# Fitting a nanobody to a bacterial DUF488 family protein

The most distinctive residue of this site is a glycine set in a helix, where the missing side chain leaves room among hydrophobic neighbors. Around it, the target, a bacterial DUF488 family protein, presents several aspartates and a methionine-bearing loop. The binder is a 117-residue nanobody (VHH). Every structure and binding outcome here is computed, not measured.

Target sequence: MMGRMVALARVYDEVTDAGALRVLVDRLWPRGVRRDDPRVGQWLPEVAPSNELRRWYGHRAEEYDEFARRYAQELADGDARIAFHRLAALAHAEPVTLVTATREVDLSHLTVLAGLLDARDDA

Starting nanobody: EVQLVESGGGLVQPGRSLTLSCAASGSSIRFLRLGWYRQAPGKQRELVAAIFGSSTEYADSVKGRFTISRDNAKNSIYLQMNSLRPEDTALYYCARISYTKGGRNYWGQGTQVTVSS

In silico complex, binder last:
């Protein structure tokens, strides 16, 4: 298998990635999930999209490209930048699974994060 | 509303090579999981190869013979098919592949590959 991509998962789905470091990348804690639930692993809310961006996007497929562009801009500055670099360091050091409560993983910020992390590993 | 257009299919002799192209429009492929499926007469559509970022996946029947690649600048993916066999004969579809199992895929129109002497 060429390259190492982070895995993507919903927090509510069966864990199939034993041995990976799980990182919850939602701003809000998942409903119905205990704070000690092993499905979550580490919680890194600062890497999540801003509330303003999340609300604007609404997971509308036609807006995905613009969402991805604006989210990448958020990750270039401030606390989000710091959190993204932390996430990148984790993913460089070991297998990582990005975790979300979002129903539509394909339209989620996880796919943007995964793509951005892959680009940084192209050295 | 990504649109996918395949090209490069044709009739080739066994043992030869062929390159399929899939041009995407309406959306950037940078963050999409894309790939190739094929459907032979009387069989179910099956995954051939997938790509997301630098990560690739292949059906066992094509490993070592087929290579999927991506060119973000041309908003396109490719399938290099070497050492073609008659059993590779199929209609090949470019697809935007749902990351969620059971999720909805989006398909191109398909390009025919026929491997026959």
């Amino acid at each position: 298998m060429m390259g190492r991509m982070v895995a993507l998962a919903r927090v509510y789905d069966e864990v199939t990635d034993a041995g990976a470091l799980r990182v919850l990348v939602d701003r809000l804690w998942p409903r119905g999930v205990r704070r000690d639930d092993p499905r979550v692993g580490q919680w890194l809310p600062e890497v999540a999209p801003s509330n303003e961006l999340r609300r604007w996007y609404g997971h509308r497929a036609e807006e995905y490209d613009e969402f991805a562009r604006r989210y990448a801009q958020e990750l270039a500055d401030g606390d989000a930048r710091i959190a993204f670099h932390r996430l990148a360091a984790l993913a460089h050091a070991e297998p990582v699974t990005l975790v979300t409560a979002t129903r539509e993983v394909d339209l989620s910020h996880l796919t943007v994060l995964a793509g951005l992390l892959d680009a940084r590993d192209d050295a | 509303e990504v649109q996918l257009v395949e090209s490069g299919g044709g009739l080739v002799q066994p043992g030869r090579s062929l390159t399929l192209s899939c041009a995407a429009s309406g959306s950037s492929i940078r963050f999409l999981r894309l790939g190739w499926y094929r459907q032979a007469p009387g069989k179910q559509r099956e995954l051939v190869a997938a790509i997301f970022g630098s990560s690739t996946e292949y059906a066992d029947s094509v490993k070592g013979r087929f290579t999927i690649s991506r060119d973000n600048a041309k908003n396109s993916i490719y399938l290099q098919m070497n050492s073609l066999r008659p059993e590779d004969t199929a209609l090949y579809y470019c697809a935007r592949i749902s990351y969620t199992k059971g999720g909805r895929n989006y398909w191109g129109q398909g390009t025919q590959v026929t491997v026959s002497s």

Numbering is sequential along each chain rather than by an antibody scheme.

## 1. R30F/R96G

In the starting nanobody, R30 in CDR1 grazes target L116, and R96 in CDR3 grazes target D106 and L107. Predicted binding deteriorates sharply after R30F/R96G. No reliable pose emerges. Losing two positive charges near an acidic surface may matter, but the mutations cannot be judged separately.

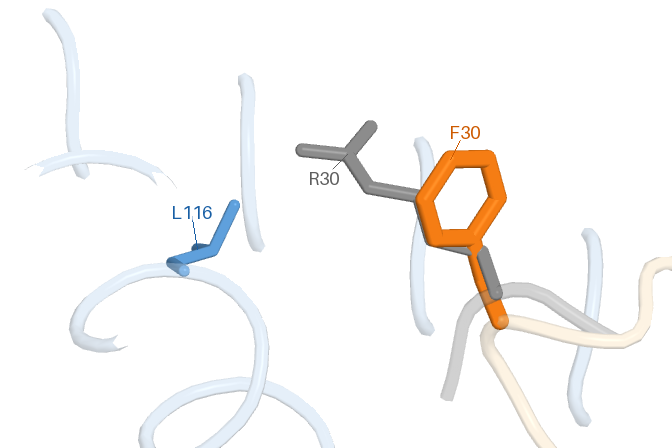
R30F near target L116, overlaid on the earlier pose, with the old side chain gray, the new one orange and the target residue blue. Each close-up shows one of several predicted models, with close polar atoms joined by dashes; the text goes by what most predictions agree on, which may be fewer bonds.

## 2. F31L/F52E

F31 in CDR1 lies against target Y64, A68, V112, G115 and L116, while F52 in CDR2 covers target M5 and A114. The double substitution greatly reduces predicted affinity, and the nanobody cannot be placed with confidence. Leucine may fill the helical patch poorly, or glutamate may be repelled by target D118.

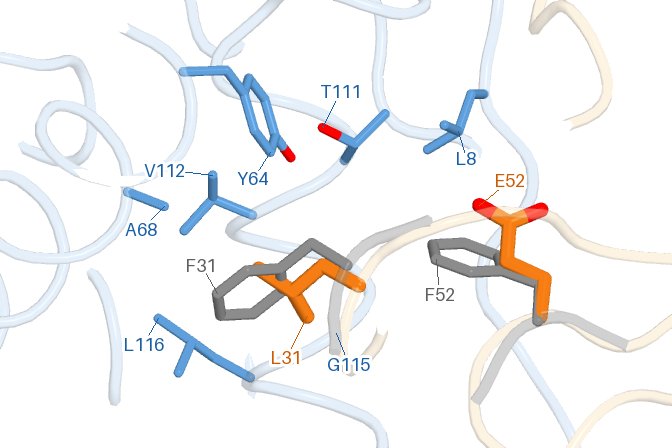
F31L/F52E overlaid on the earlier pose, with target Y64, A68, V112, G115 and L116.

## 3. R33K

R33 in CDR1 makes no consistent contact with the target. The R33K variant is predicted to bind less tightly than the start, which remains the best design so far. Its pose is uncertain, and the contacts do not explain the loss.

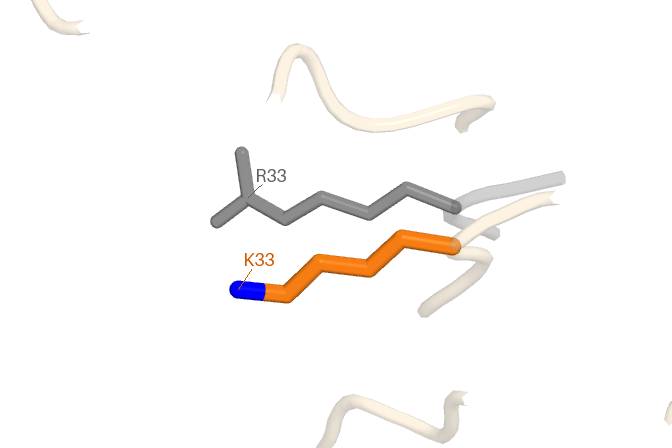
R33K, with no target residue near enough to draw.

## 4. F52Q/G102K

F52 rests on target M5 and A114, whereas G102 in CDR3 has no steady partner. F52Q/G102K is computed to be an affinity-enhancing change, and both mutations are carried forward.

The pose shifts. Q52 still lies against target M5, and its amide adds hydrogen bonds to target D118 and the V6 backbone. K102 forms a salt bridge with target D13, and binder T100 settles onto target V105. Both new side chains find polar partners, so either could account for the gain.

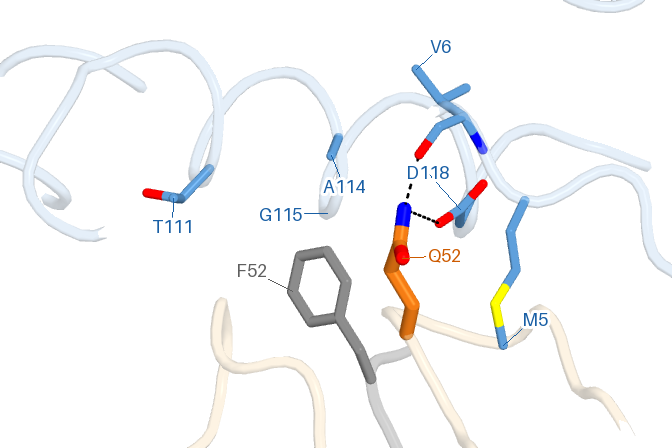
F52Q with target M5, V6, A114 and D118.

## 5. Q52H

Q52 now links target M5, V6 and D118. The predicted effect of Q52H is unfavorable for binding, so glutamine stays. Histidine keeps the M5 contact but makes neither hydrogen bond. Binder S55 also leaves target M5, and K102 loses its salt bridge to target D13. The rigid ring probably cannot reproduce the fit of a flexible, neutral amide.

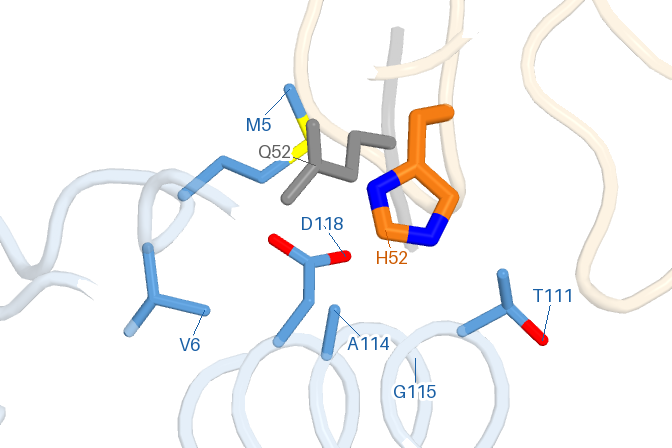
Q52H with target M5, V6, A114 and D118.

## 6. S28H/R96Y

S28 in CDR1 hydrogen-bonds through its backbone to target D65, and R96 only brushes target D106. This variant is predicted to bind far worse than the best design so far. With no trustworthy pose, the cause is open: histidine might disturb the loop, or the arginine's charge might help at a distance.

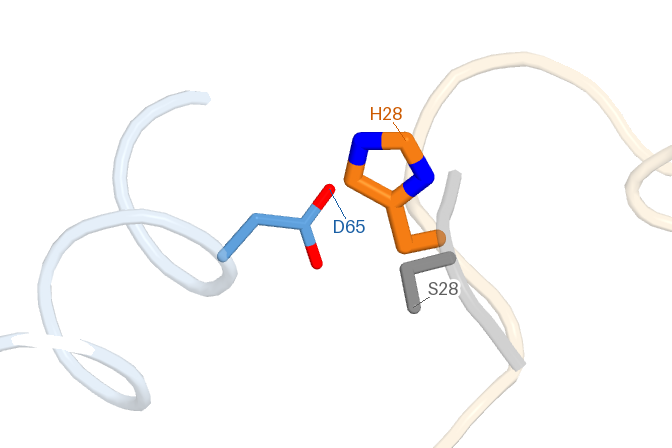
S28H beside target D65.

## 7. S55Y/R96Y

S55 in CDR2 touches target M5 and hydrogen-bonds to target D118, while R96 sits at the fringe of target D106. Modelled binding deteriorates severely after S55Y/R96Y, again without a dependable pose. Tyrosine may be too bulky at 55. All three designs lacking R96 fare badly, which suggests the arginine matters, although each carries a second mutation.

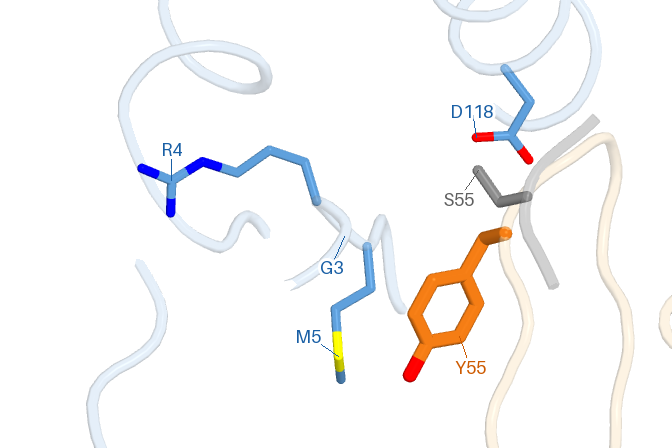
S55Y with target G3, R4, M5 and D118.

## 8. R33K/E57D

R33 in CDR1 and E57 in CDR2 each make glancing contact with target M5. The paired substitution enhances predicted affinity and becomes the best design so far.

K33 and D57 keep their predecessors' charges and still only skim that methionine, so the contacts offer no explanation. Since R33K alone is unfavorable in the starting nanobody, the difference could lie in E57D, in the pairing, or in the altered background.

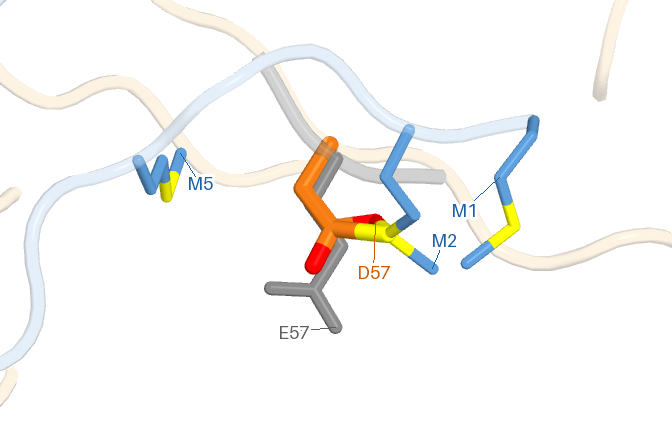
E57D with target M1, M2 and M5.

## 9. F31T/A50E

F31 covers target A68, V112, G115 and L116, and A50 in CDR2 just reaches target M5. F31T/A50E is predicted to be a strongly affinity-reducing change, and no convincing pose results. Threonine is probably too small to cover the hydrophobic patch, though a new carboxylate near the methionine could also be costly.

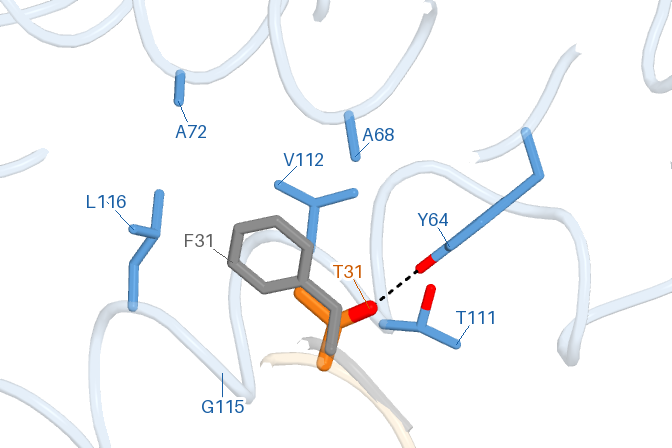
F31T with target A68, V112, G115 and L116.

## 10. L32H

L32 in CDR1 has no lasting contact with the target. The computed effect of L32H is favorable for binding, and the mutation is kept.

H32 lies against target Y64, and binder S54 gains a backbone-to-backbone hydrogen bond with target D118. As the only mutation, L32H earns the credit. Its ring plausibly gives the tyrosine a partner that leucine does not, with a small adjustment reaching CDR2.

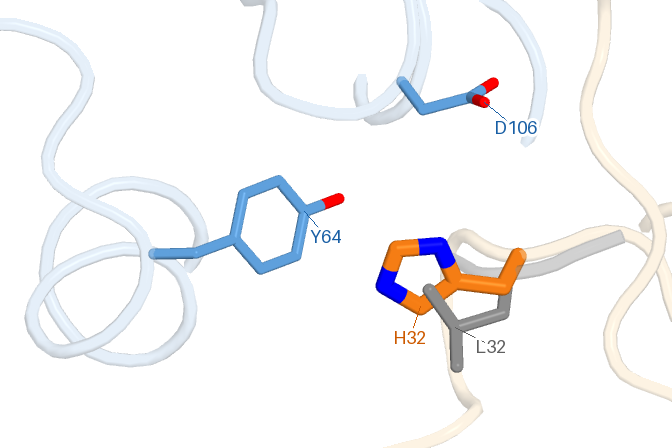
L32H with target Y64 and D106.

## 11. S27D/T100R

S27 in CDR1 hydrogen-bonds to target D65, and T100 in CDR3 rests on target V105. The variant is expected to bind much less tightly than the best design so far, and its placement is unreliable. Aspartate would set one carboxylate against another, while arginine may not fit where the compact threonine sits. Either could be responsible.

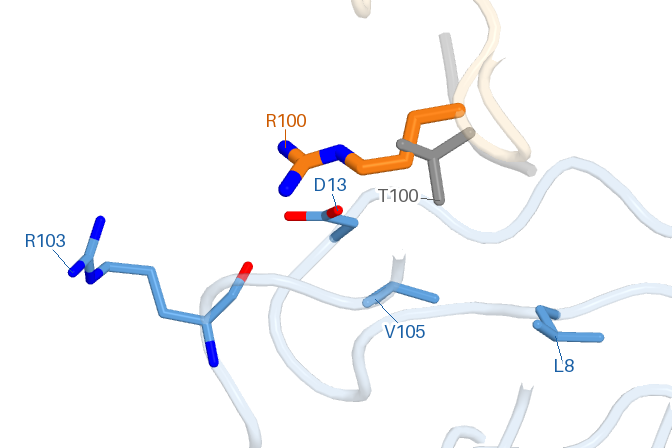
T100R overlaid on the earlier pose, with target L8, D13, R103 and V105.

## 12. S98K/Y99V

In CDR3, S98 hydrogen-bonds to target D106. Y99 bonds to the same aspartate through its backbone and leans on target L8 and T111. The S98K/Y99V variant is predicted to bind far worse.

K98 scarcely reaches target D106, despite their opposite charges. V99 keeps the backbone bond and touches target L8 and D106, but loses T111. Binder S27 and Q52 lose their hydrogen bonds, and new contacts from F31 and S54 apparently do not compensate. A short hydroxyl beside a large ring seems to fit this stretch better.

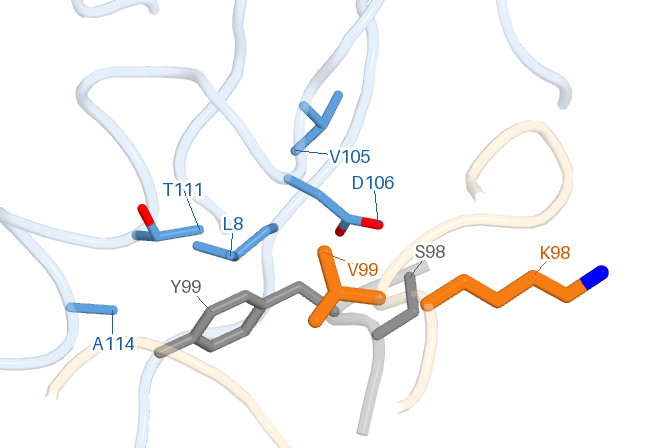
S98K/Y99V with target L8, V105, D106 and T111.

## 13. H32F/Q52H

H32 contacts target Y64, and Q52 engages target M5, V6 and D118. Predicted binding deteriorates markedly after H32F/Q52H.

F32 still meets the tyrosine, but H52 retains only the methionine contact. The pose shifts, K102 loses its salt bridge, and S54 trades its backbone-to-backbone bond for another to target D118. Because Q52H is already unfavorable alone, this says little about phenylalanine at 32.

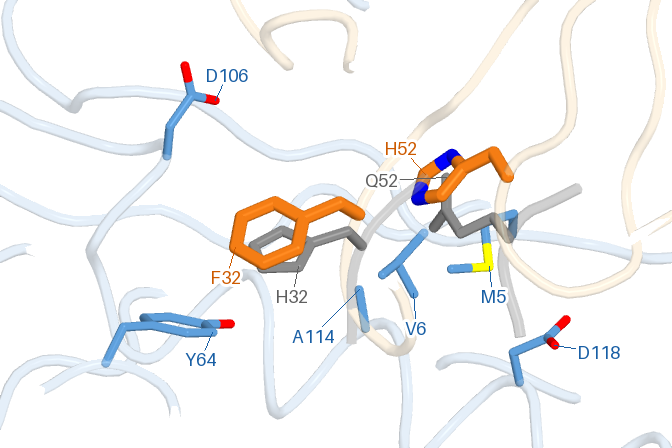
H32F/Q52H with target M5, V6, Y64 and D118.

## 14. F31Y/D57E

F31 occupies the patch around target G115, while D57 lightly touches target M1 and M5. F31Y/D57E is about neutral for predicted affinity and is not carried forward.

Y31 keeps target A68, V112 and G115, exchanging L116 for T111, and E57 presses against target M5. Binder S54 rearranges its bonds to target D118, while Q52 loses its bond to that residue and S27 its bond to target D65. Position 31 appears to accept another aromatic ring, though gains and losses may cancel.

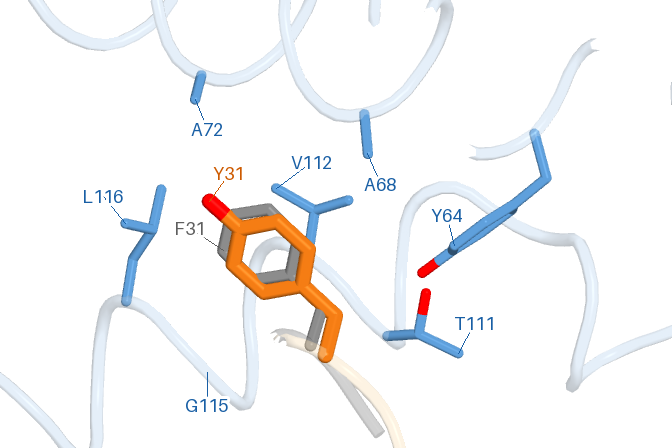
F31Y with target A68, T111, V112, G115 and L116.

## 15. Q52V/S98R

Q52 hydrogen-bonds to target V6 and D118, and S98 to target D106. Q52V/S98R is modelled as an affinity-reducing change.

V52 contacts target M5 and A114, but its side chain cannot hydrogen-bond. R98 hardly engages target D106, although binder Y99 now leans on it. S54 loses its backbone bond to target D118, and K102 approaches the like charge of target R10. Lost polar contacts at either mutated position are a likely cause.

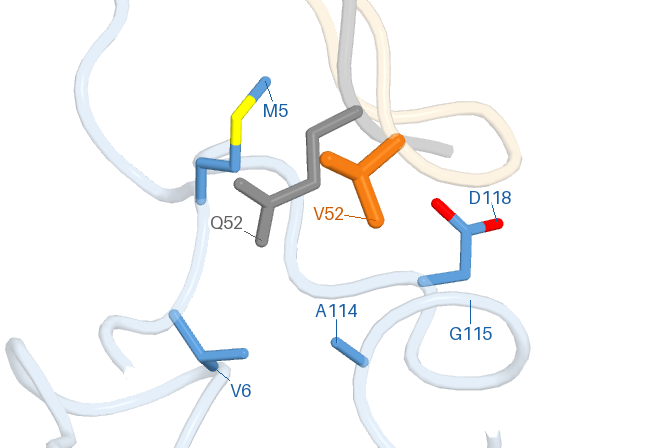
Q52V with target M5, V6, A114 and D118.

## 16. Q52K

Here Q52 changes alone, in its niche among target M5, V6 and D118. The predicted effect of Q52K is strongly unfavorable for binding.

Yet K52 keeps the bond to the target V6 backbone and forms a salt bridge with D118, while binder D57 gains target M1 and M2. The M5 contact at 52 is gone, but the contacts do not explain so large a loss. Perhaps stripping water from the lysine costs more than the salt bridge returns.

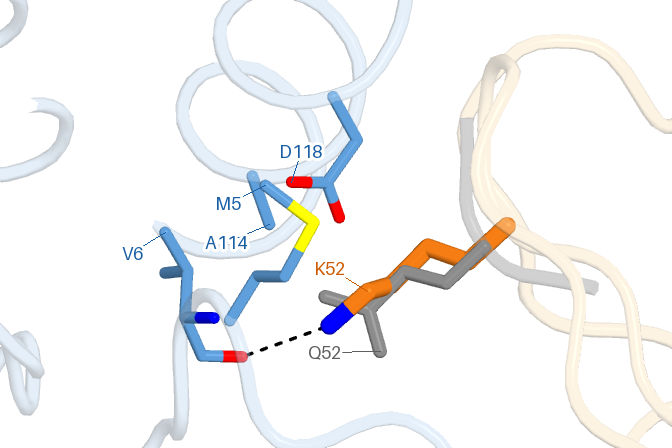
Q52K with target M5, V6, A114 and D118.

## 17. I51E/S54Y

In CDR2, I51 skims target M5, and S54 hydrogen-bonds to the target backbone at D118 and R120. The variant is predicted to bind less tightly than the best design so far.

E51 has no steady partner, and Y54 lies against target D118 and R120 without those bonds. Binder S27 loses its hydrogen bond and K102 its salt bridge. Tyrosine may prevent a close backbone approach, or glutamate may unsettle a position usually buried in the nanobody fold.

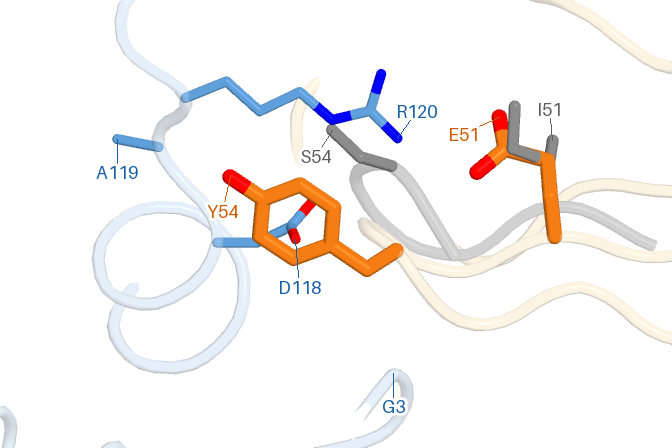
I51E/S54Y with target G3, D118, A119 and R120, the old binder overlaid on the new pose.

## The best design and what the target wants

The best overall is design 10, carrying L32H/R33K/F52Q/E57D/G102K. It is predicted to bind far better than the start, and its interface is modelled with confidence.

Final sequence: EVQLVESGGGLVQPGRSLTLSCAASGSSIRFHKLGWYRQAPGKQRELVAAIQGSSTDYADSVKGRFTISRDNAKNSIYLQMNSLRPEDTALYYCARISYTKKGRNYWGQGTQVTVSS

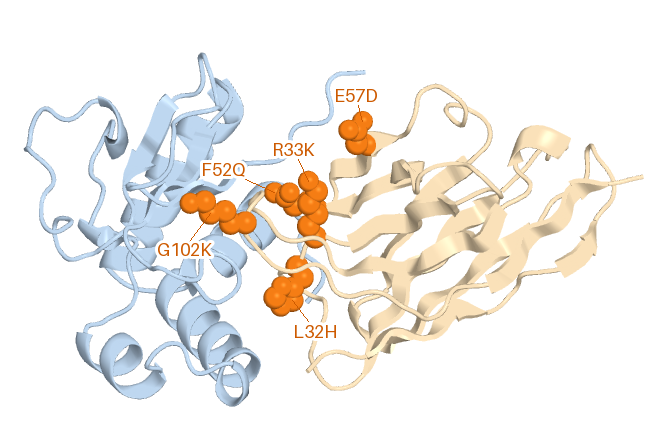
The final complex, with the target pale blue, the binder pale orange and side chains that differ from the start as orange spheres.

In CDR1, the predictions favor an aromatic ring at 31 over target G115 and its hydrophobic neighbors, histidine at 32 against target Y64, and serines at 27 and 28 beside target D65. In CDR2, they favor glutamine at 52, which touches target M5 while bonding to V6 and D118, with small serines at 54 and 55 approaching the target backbone. In CDR3, the favored arrangement pairs S98 with target D106, Y99 with target L8 and T111, T100 with target V105, and K102 with target D13.

The predictions argue against histidine or lysine at 52. Less certainly, because the evidence comes from paired mutations, they disfavor losing the ring at 31, enlarging the contacting serines, or replacing R96. A nearby target aspartate is not reason enough to add a positive charge: at 52 and 98, the designs predicted to bind best use neutral side chains that hydrogen-bond.